# Redesigning a 72-residue minibinder against a MoaD/ThiS family protein

The target is a MoaD/ThiS family protein from the Nitrospinae/Tectomicrobia group, possibly one domain of it.

Target sequence: MKIQLRLYADFEEKMPSTLEEDGSASIEFEKGAEVKDILDRYKISYEDAYVILLNGRHAKKETLLIEGAELCIFPPVVGG

Starting binder: PSIDELVDFMVEFVYENPEEIKSFSDDEIIKYLKEFIAERAGVSPADLEFSGEEYRLILMIMKAIYRWLEKQ

Everything below is computed, not measured: the complexes are models, and each binding effect is a prediction scored from those modelled interfaces.

## Y15->H, E53->Q, L57->F and I65->F

What happens when the starting binder takes histidine at position 15 on helix 1, plus glutamine at 53 and phenylalanine at 57 and 65 on helix 4? The set is predicted to be strongly harmful, so the start remains the incumbent. H15 keeps what Y15 had, a hydrogen bond to the backbone of target G56 and contact with R57. Q53 gains a hydrogen bond to the backbone of V78, and F65 touches G56 as well as L53. F57 still meets F74 and V77 but trades Y50 for V51. Elsewhere, binder W68 loses its hydrogen bond to target N55, and I3 loses V51. Perhaps the bulkier rings disturb their neighbors, but four replacements together cannot show which one is to blame.

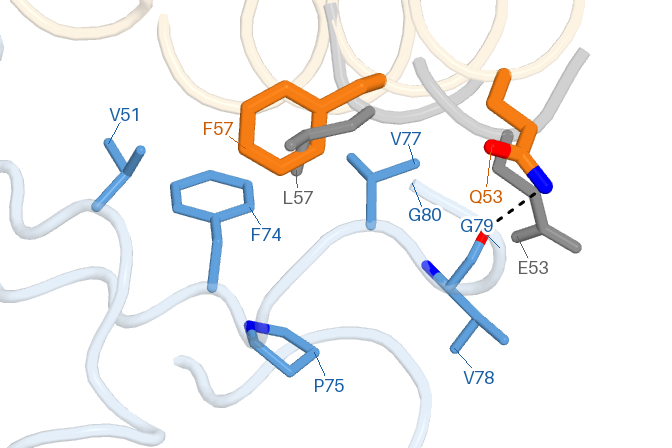
Binder replacements L57->F and E53->Q (old side chains gray, new ones orange) near target residues V51, F74, P75, V77, V78, G79 and G80 (blue). Each close-up shows one of several predicted models, with close polar atoms joined by dashes; the text follows the consensus of the predictions, so the two can differ.

## L57->T and I65->F

What if position 57 becomes small and polar instead, with phenylalanine again at 65? This pair ranks far lower than the incumbent, which stays in place. In the starting binder, L57 rests against Y50, F74 and V77 of the target, while I65 touches L53. With both replaced, the model no longer places either residue clearly at the interface, so there are no new contacts to compare. A likely contributor is that threonine offers less greasy surface than leucine to a largely hydrophobic patch, though F65 may share the blame.

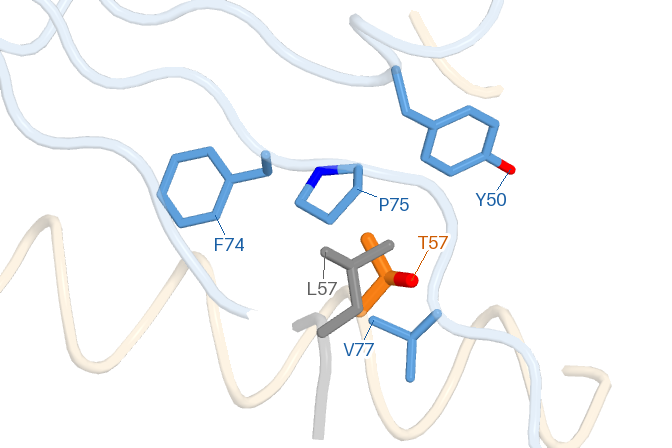
Binder replacement L57->T near target residues Y50, F74, P75 and V77.

## V11->T, Y15->F, S25->T and I65->S

Can a mixed set of polar and nonpolar changes do better: threonine at 11 and 25, phenylalanine at 15, serine at 65? Predicted affinity rises, and all four replacements carry forward into a new incumbent. On helix 1, T11 now meets target R57, which V11 only grazed. F15 gives up the tyrosine's hydrogen bond to the backbone of G56 but lies against both G56 and R57. On helix 4, S65 leaves L53 and forms a hydrogen bond to the backbone of G56. T25, in a loop, has no lasting contact with the target, before or after. Small polar side chains may suit the exposed backbone around G56, but the gain belongs to the set, not to any one member.

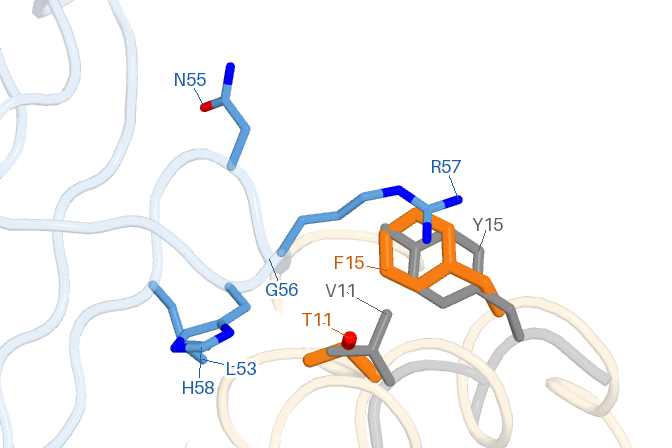
Binder replacements Y15->F and V11->T near target residues L53, N55, G56, R57 and H58.

## D4->Q and W68->V

Does the new incumbent tolerate losing a charge at one end of the interface and a large aromatic at the other? No: the pair is predicted to weaken binding. D4, on helix 1, sits against target H58; Q4 turns to Y50 instead, with a hydrogen bond to its backbone. W68, near the end of helix 4, covers N55, G56 and E70 and hydrogen-bonds to N55. V68 keeps only the contacts with N55 and G56. The smaller side chain probably costs both surface and polar contact, although D4->Q could also contribute.

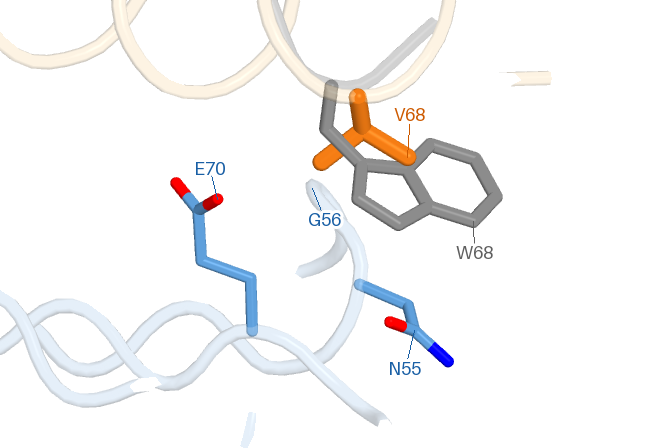
Binder replacement W68->V near target residues N55, G56 and E70.

## E53->S

How much does the glutamate at the start of helix 4 matter? Hardly at all, it seems: serine is predicted to be harmless, ranking level with the incumbent, and is not carried forward. E53 only skims target V77 and V78, and S53 skims V78 alone. The binder's R67 also loses a hydrogen bond to Y8 in this model, without a visible penalty. A residue with so little contact probably has little to lose.

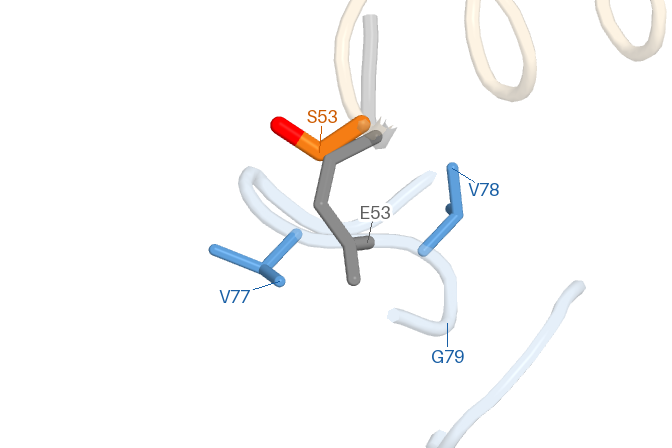
Binder replacement E53->S near target residues V77, V78 and G79.

## I61->V

What does removing a single methylene group from the middle of helix 4 do? The design ranks higher, and V61 joins the incumbent. This round tests one replacement alone, so the credit is clear. Both I61 and V61 rest against the same three target residues, V51, L53 and F74. The contacts therefore don't explain the gain; a slightly slimmer side chain may simply fit this greasy spot more comfortably.

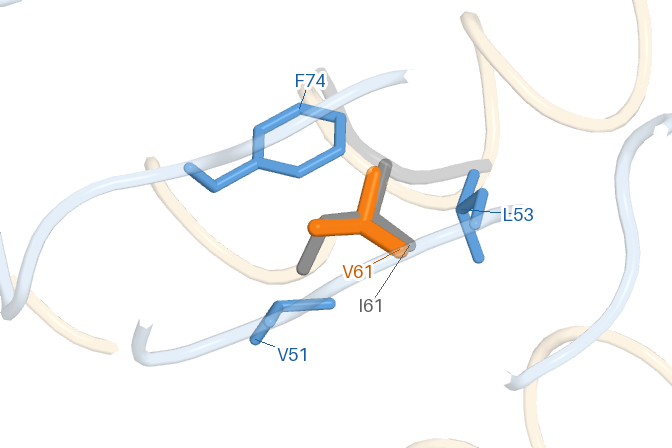
Binder replacement I61->V near target residues V51, L53 and F74.

## I3->M and F15->Y

Would a longer, more flexible side chain at 3 work alongside a return to tyrosine at 15? Together they are predicted to bind much worse, and the incumbent holds. M3 still touches target Y50 and V51, just as I3 did. Y15 keeps R57 but loses G56, and it does not recover the hydrogen bond the starting tyrosine had. That lost contact may matter, but it looks small beside the size of the drop, and the two changes were not separated.

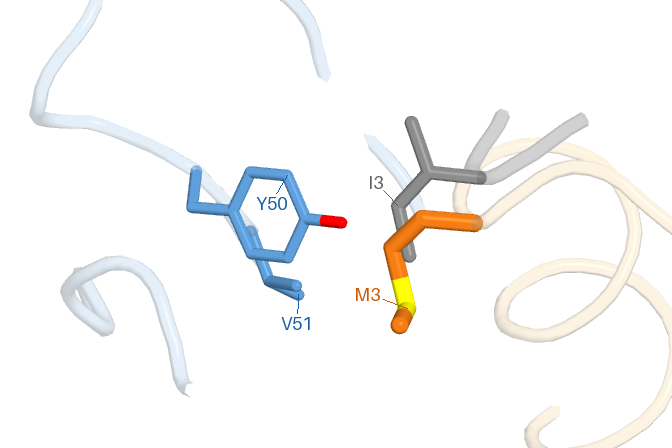
Binder replacement I3->M near target residues Y50 and V51.

## E54->K and R67->Y

Does it help to remove R67, a positive charge that sits close to the target's own R6, while flipping the charge at 54? The result ranks far lower. Position 54 has no lasting contact in either form. R67, despite its awkward neighbor, hydrogen-bonds to Y8; Y67 only brushes R6 and D22. On helix 1, I3 loses V51, D4 loses its hydrogen bond to H58, and D8 loses contact with H58. The missing polar contacts may explain part of the fall, but the pair leaves the cause open.

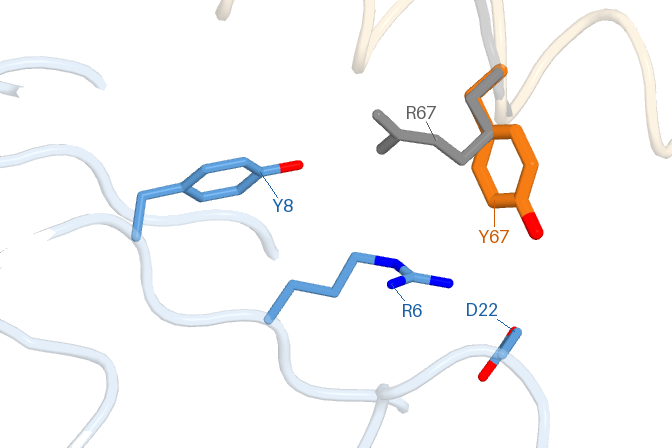
Binder replacement R67->Y near target residues R6, Y8 and D22.

## V43->I

What about a conservative change in a loop away from the target? Isoleucine at 43 makes no detectable difference, and the incumbent keeps its valine. Neither side chain has a lasting contact with the target, which fits the flat result.

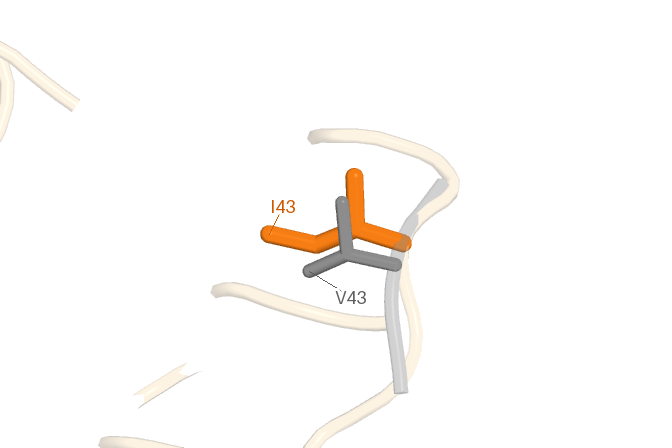
Binder replacement V43->I, with no target residue close enough to be drawn.

## F15->R, L57->F, V61->I and S65->I

Suppose positions 61 and 65 return to their starting isoleucines while 15 becomes arginine and 57 phenylalanine. Predicted affinity falls sharply. R15 places a positive charge near target R57, where F15 had lain against G56 and R57. F57 gains V51 and V77 beside Y50 and F74. I61 loses L53, and I65 gives up the serine's hydrogen bond to the backbone of G56. Repulsion between the two arginines is a plausible part of the problem, but not a proven one in a group of four.

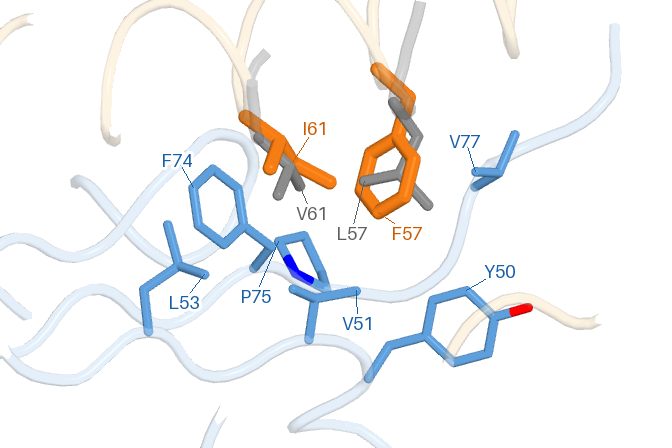
Binder replacements L57->F and V61->I near target residues Y50, V51, L53, F74, P75 and V77.

## I3->F, E54->D, R67->Y and K71->Y

Can extra aromatic rings at 3, 67 and 71, with a shorter acid at 54, improve the edges of the interface? The group is predicted to bind worse. F3 keeps I3's contacts with Y50 and V51, and position 54 again stays out of reach. Y67 loses the hydrogen bond to Y8. K71 had formed salt bridges with D22 and E70 of the target, and Y71 has no lasting contact at all. Losing a positive charge beside two acids is a reasonable suspect, though the other changes can't be excluded.

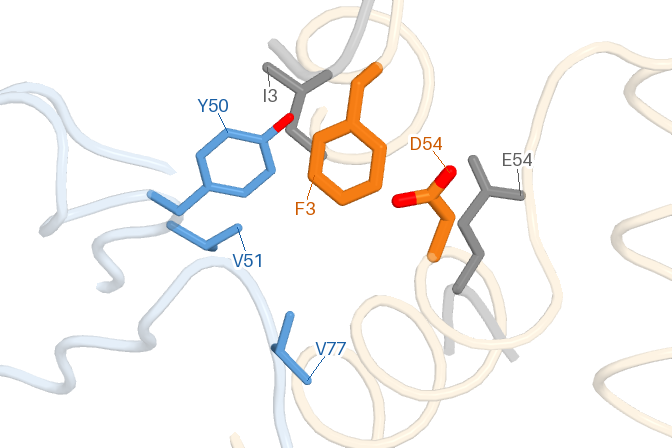
Binder replacements I3->F and E54->D near target residues Y50, V51 and V77.

## L57->F

Phenylalanine at 57 has appeared only in company so far; what does it do alone? It ranks lower than leucine. F57 touches more of the target than L57 does, adding V51 and V77 to Y50 and F74. Meanwhile D4 loses its hydrogen bond to H58, and D8 its contact there. More contact at one position is evidently not enough; the larger, rigid ring may be harder to accommodate.

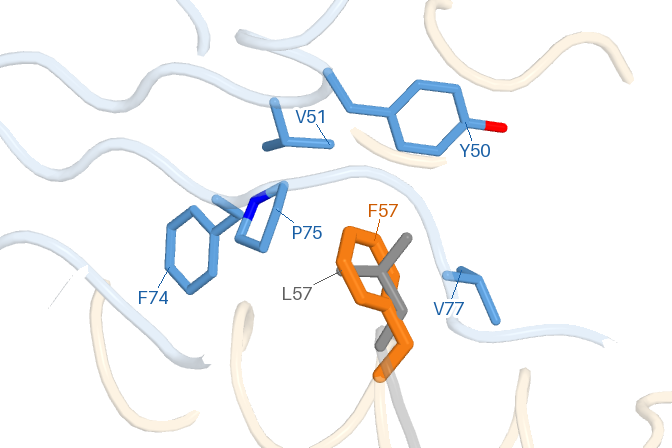
Binder replacement L57->F near target residues Y50, V51, F74, P75 and V77.

## M60->P

Can proline stand in for methionine in the middle of helix 4? It is predicted to be very harmful. M60 reaches Y8, F74 and V78 of the target, whereas P60 keeps only F74. Contacts from I3, D4 and L57 shrink too. Proline is a poor fit inside a helix, so both the lost side chain and a disturbed helix probably count.

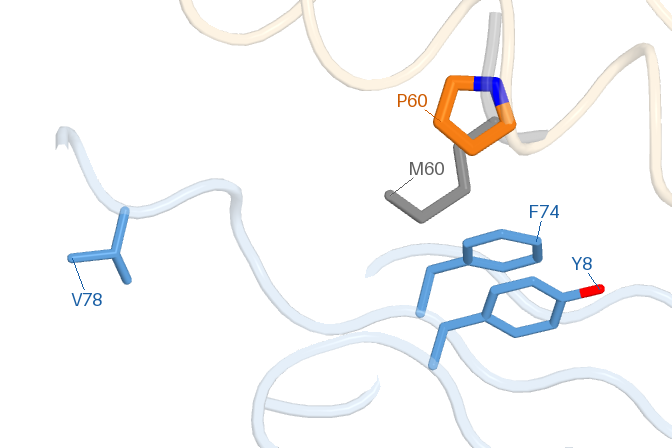
Binder replacement M60->P near target residues Y8, F74 and V78.

## I3->V and L57->W

What if position 3 is trimmed while 57 takes the largest aromatic side chain? The pair is predicted to weaken binding severely. V3 keeps Y50 but loses V51. W57 gains V51 and V77 yet gives up F74, and D4's hydrogen bond to H58 disappears. Tryptophan's bulk may be too much at 57, though the trimmed residue at 3 could add to the loss.

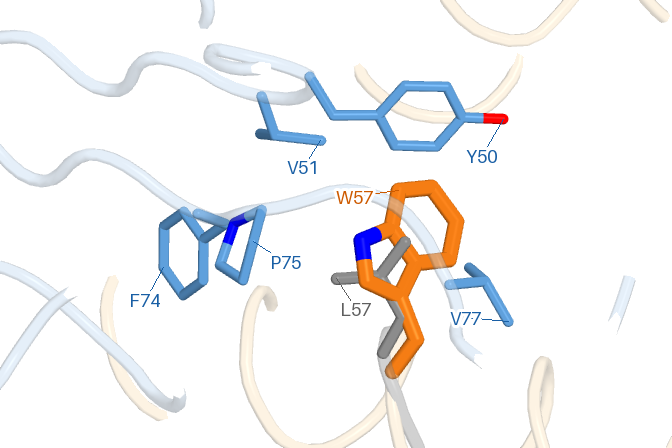
Binder replacement L57->W near target residues Y50, V51, F74, P75 and V77.

## P1->M and V7->A

Could a smaller residue help on helix 1, at position 7, together with methionine at the binder's first residue? Yes: the design is predicted to bind better, and both replacements carry forward. Position 1 has no lasting contact in either form. A7 keeps H58 but gives up V51, while nearby T11 gains a hydrogen bond to the backbone of H58. K71 loses its salt bridge with E70. The smaller alanine may let helix 1 settle closer to H58, but the two changes were made together.

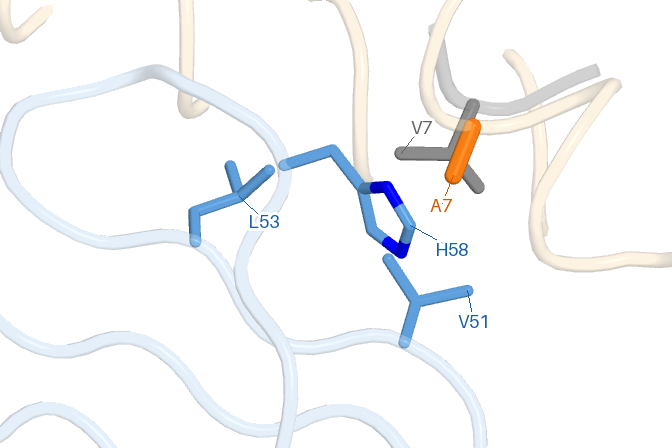
Binder replacement V7->A near target residues V51, L53 and H58.

## D4->T, F15->W, V61->I and W68->Y

Does the updated incumbent accept threonine at 4, tryptophan at 15, isoleucine at 61 and tyrosine at 68? It does not: the set ranks lower. T4 swaps H58 for Y50 and loses the aspartate's hydrogen bond. W15 keeps G56 and R57 and adds a hydrogen bond to the backbone of G56. I61 has the same contacts as V61. Y68 still covers N55, G56 and E70 but lacks the hydrogen bond to N55. The lost polar contacts with H58 and N55 may outweigh the new one, but the group doesn't say which matters most.

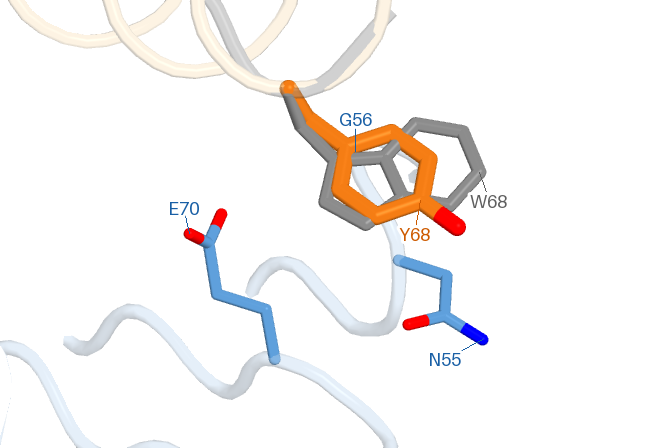
Binder replacement W68->Y near target residues N55, G56 and E70.

## The best design

The strongest prediction belongs to the design that combines V11->T, Y15->F, S25->T, I65->S, I61->V, P1->M and V7->A. It ranks far higher than the starting binder.

Final binder: MSIDELADFMTEFVFENPEEIKSFTDDEIIKYLKEFIAERAGVSPADLEFSGEEYRLILMVMKASYRWLEKQ

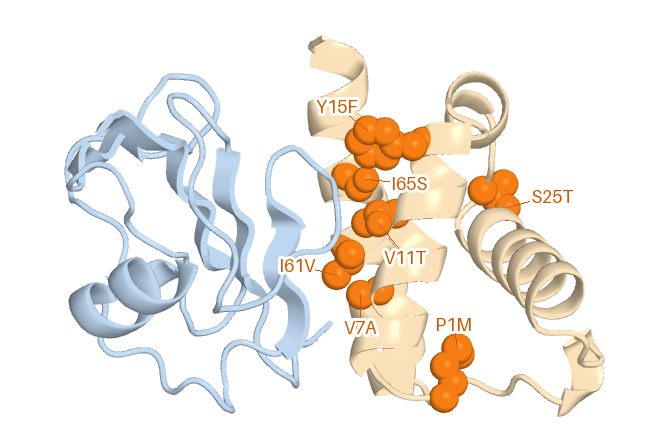
The whole final complex, with the target pale blue, the binder pale orange and the side chains that differ from the start as orange spheres.

## What this target wants from a binder

The predictions favor a greasy center on helix 4, facing target residues Y8, Y50, V51, L53, F74 and V78. Leucine suits position 57: phenylalanine ranks lower on its own, and threonine and tryptophan do so in company. Position 61 prefers valine to isoleucine, the clearest single gain. Position 60 should keep methionine and avoid proline.

Around the target's N55 to H58 loop, the needs are mixed. Tryptophan at 68 looks worth keeping, since both substitutes appear in weaker sets. Serine at 65 and phenylalanine at 15 belong to a better set, and every set that replaces them ranks lower. Aspartate at 4 can hydrogen-bond to H58, and both sets that replace it lose ground. Threonine at 11 and alanine at 7 also come from improved sets, without individual proof.

Isoleucine at 3 is best left alone, though no replacement there was tested by itself. Lysine at 71 suits the acidic D22, and R67 is safer kept than turned into tyrosine, despite lying near R6. Positions 43 and 53 tolerate the single changes tried. Above all, extra contact is no guarantee: a larger side chain can touch more of this target and still be predicted to bind worse.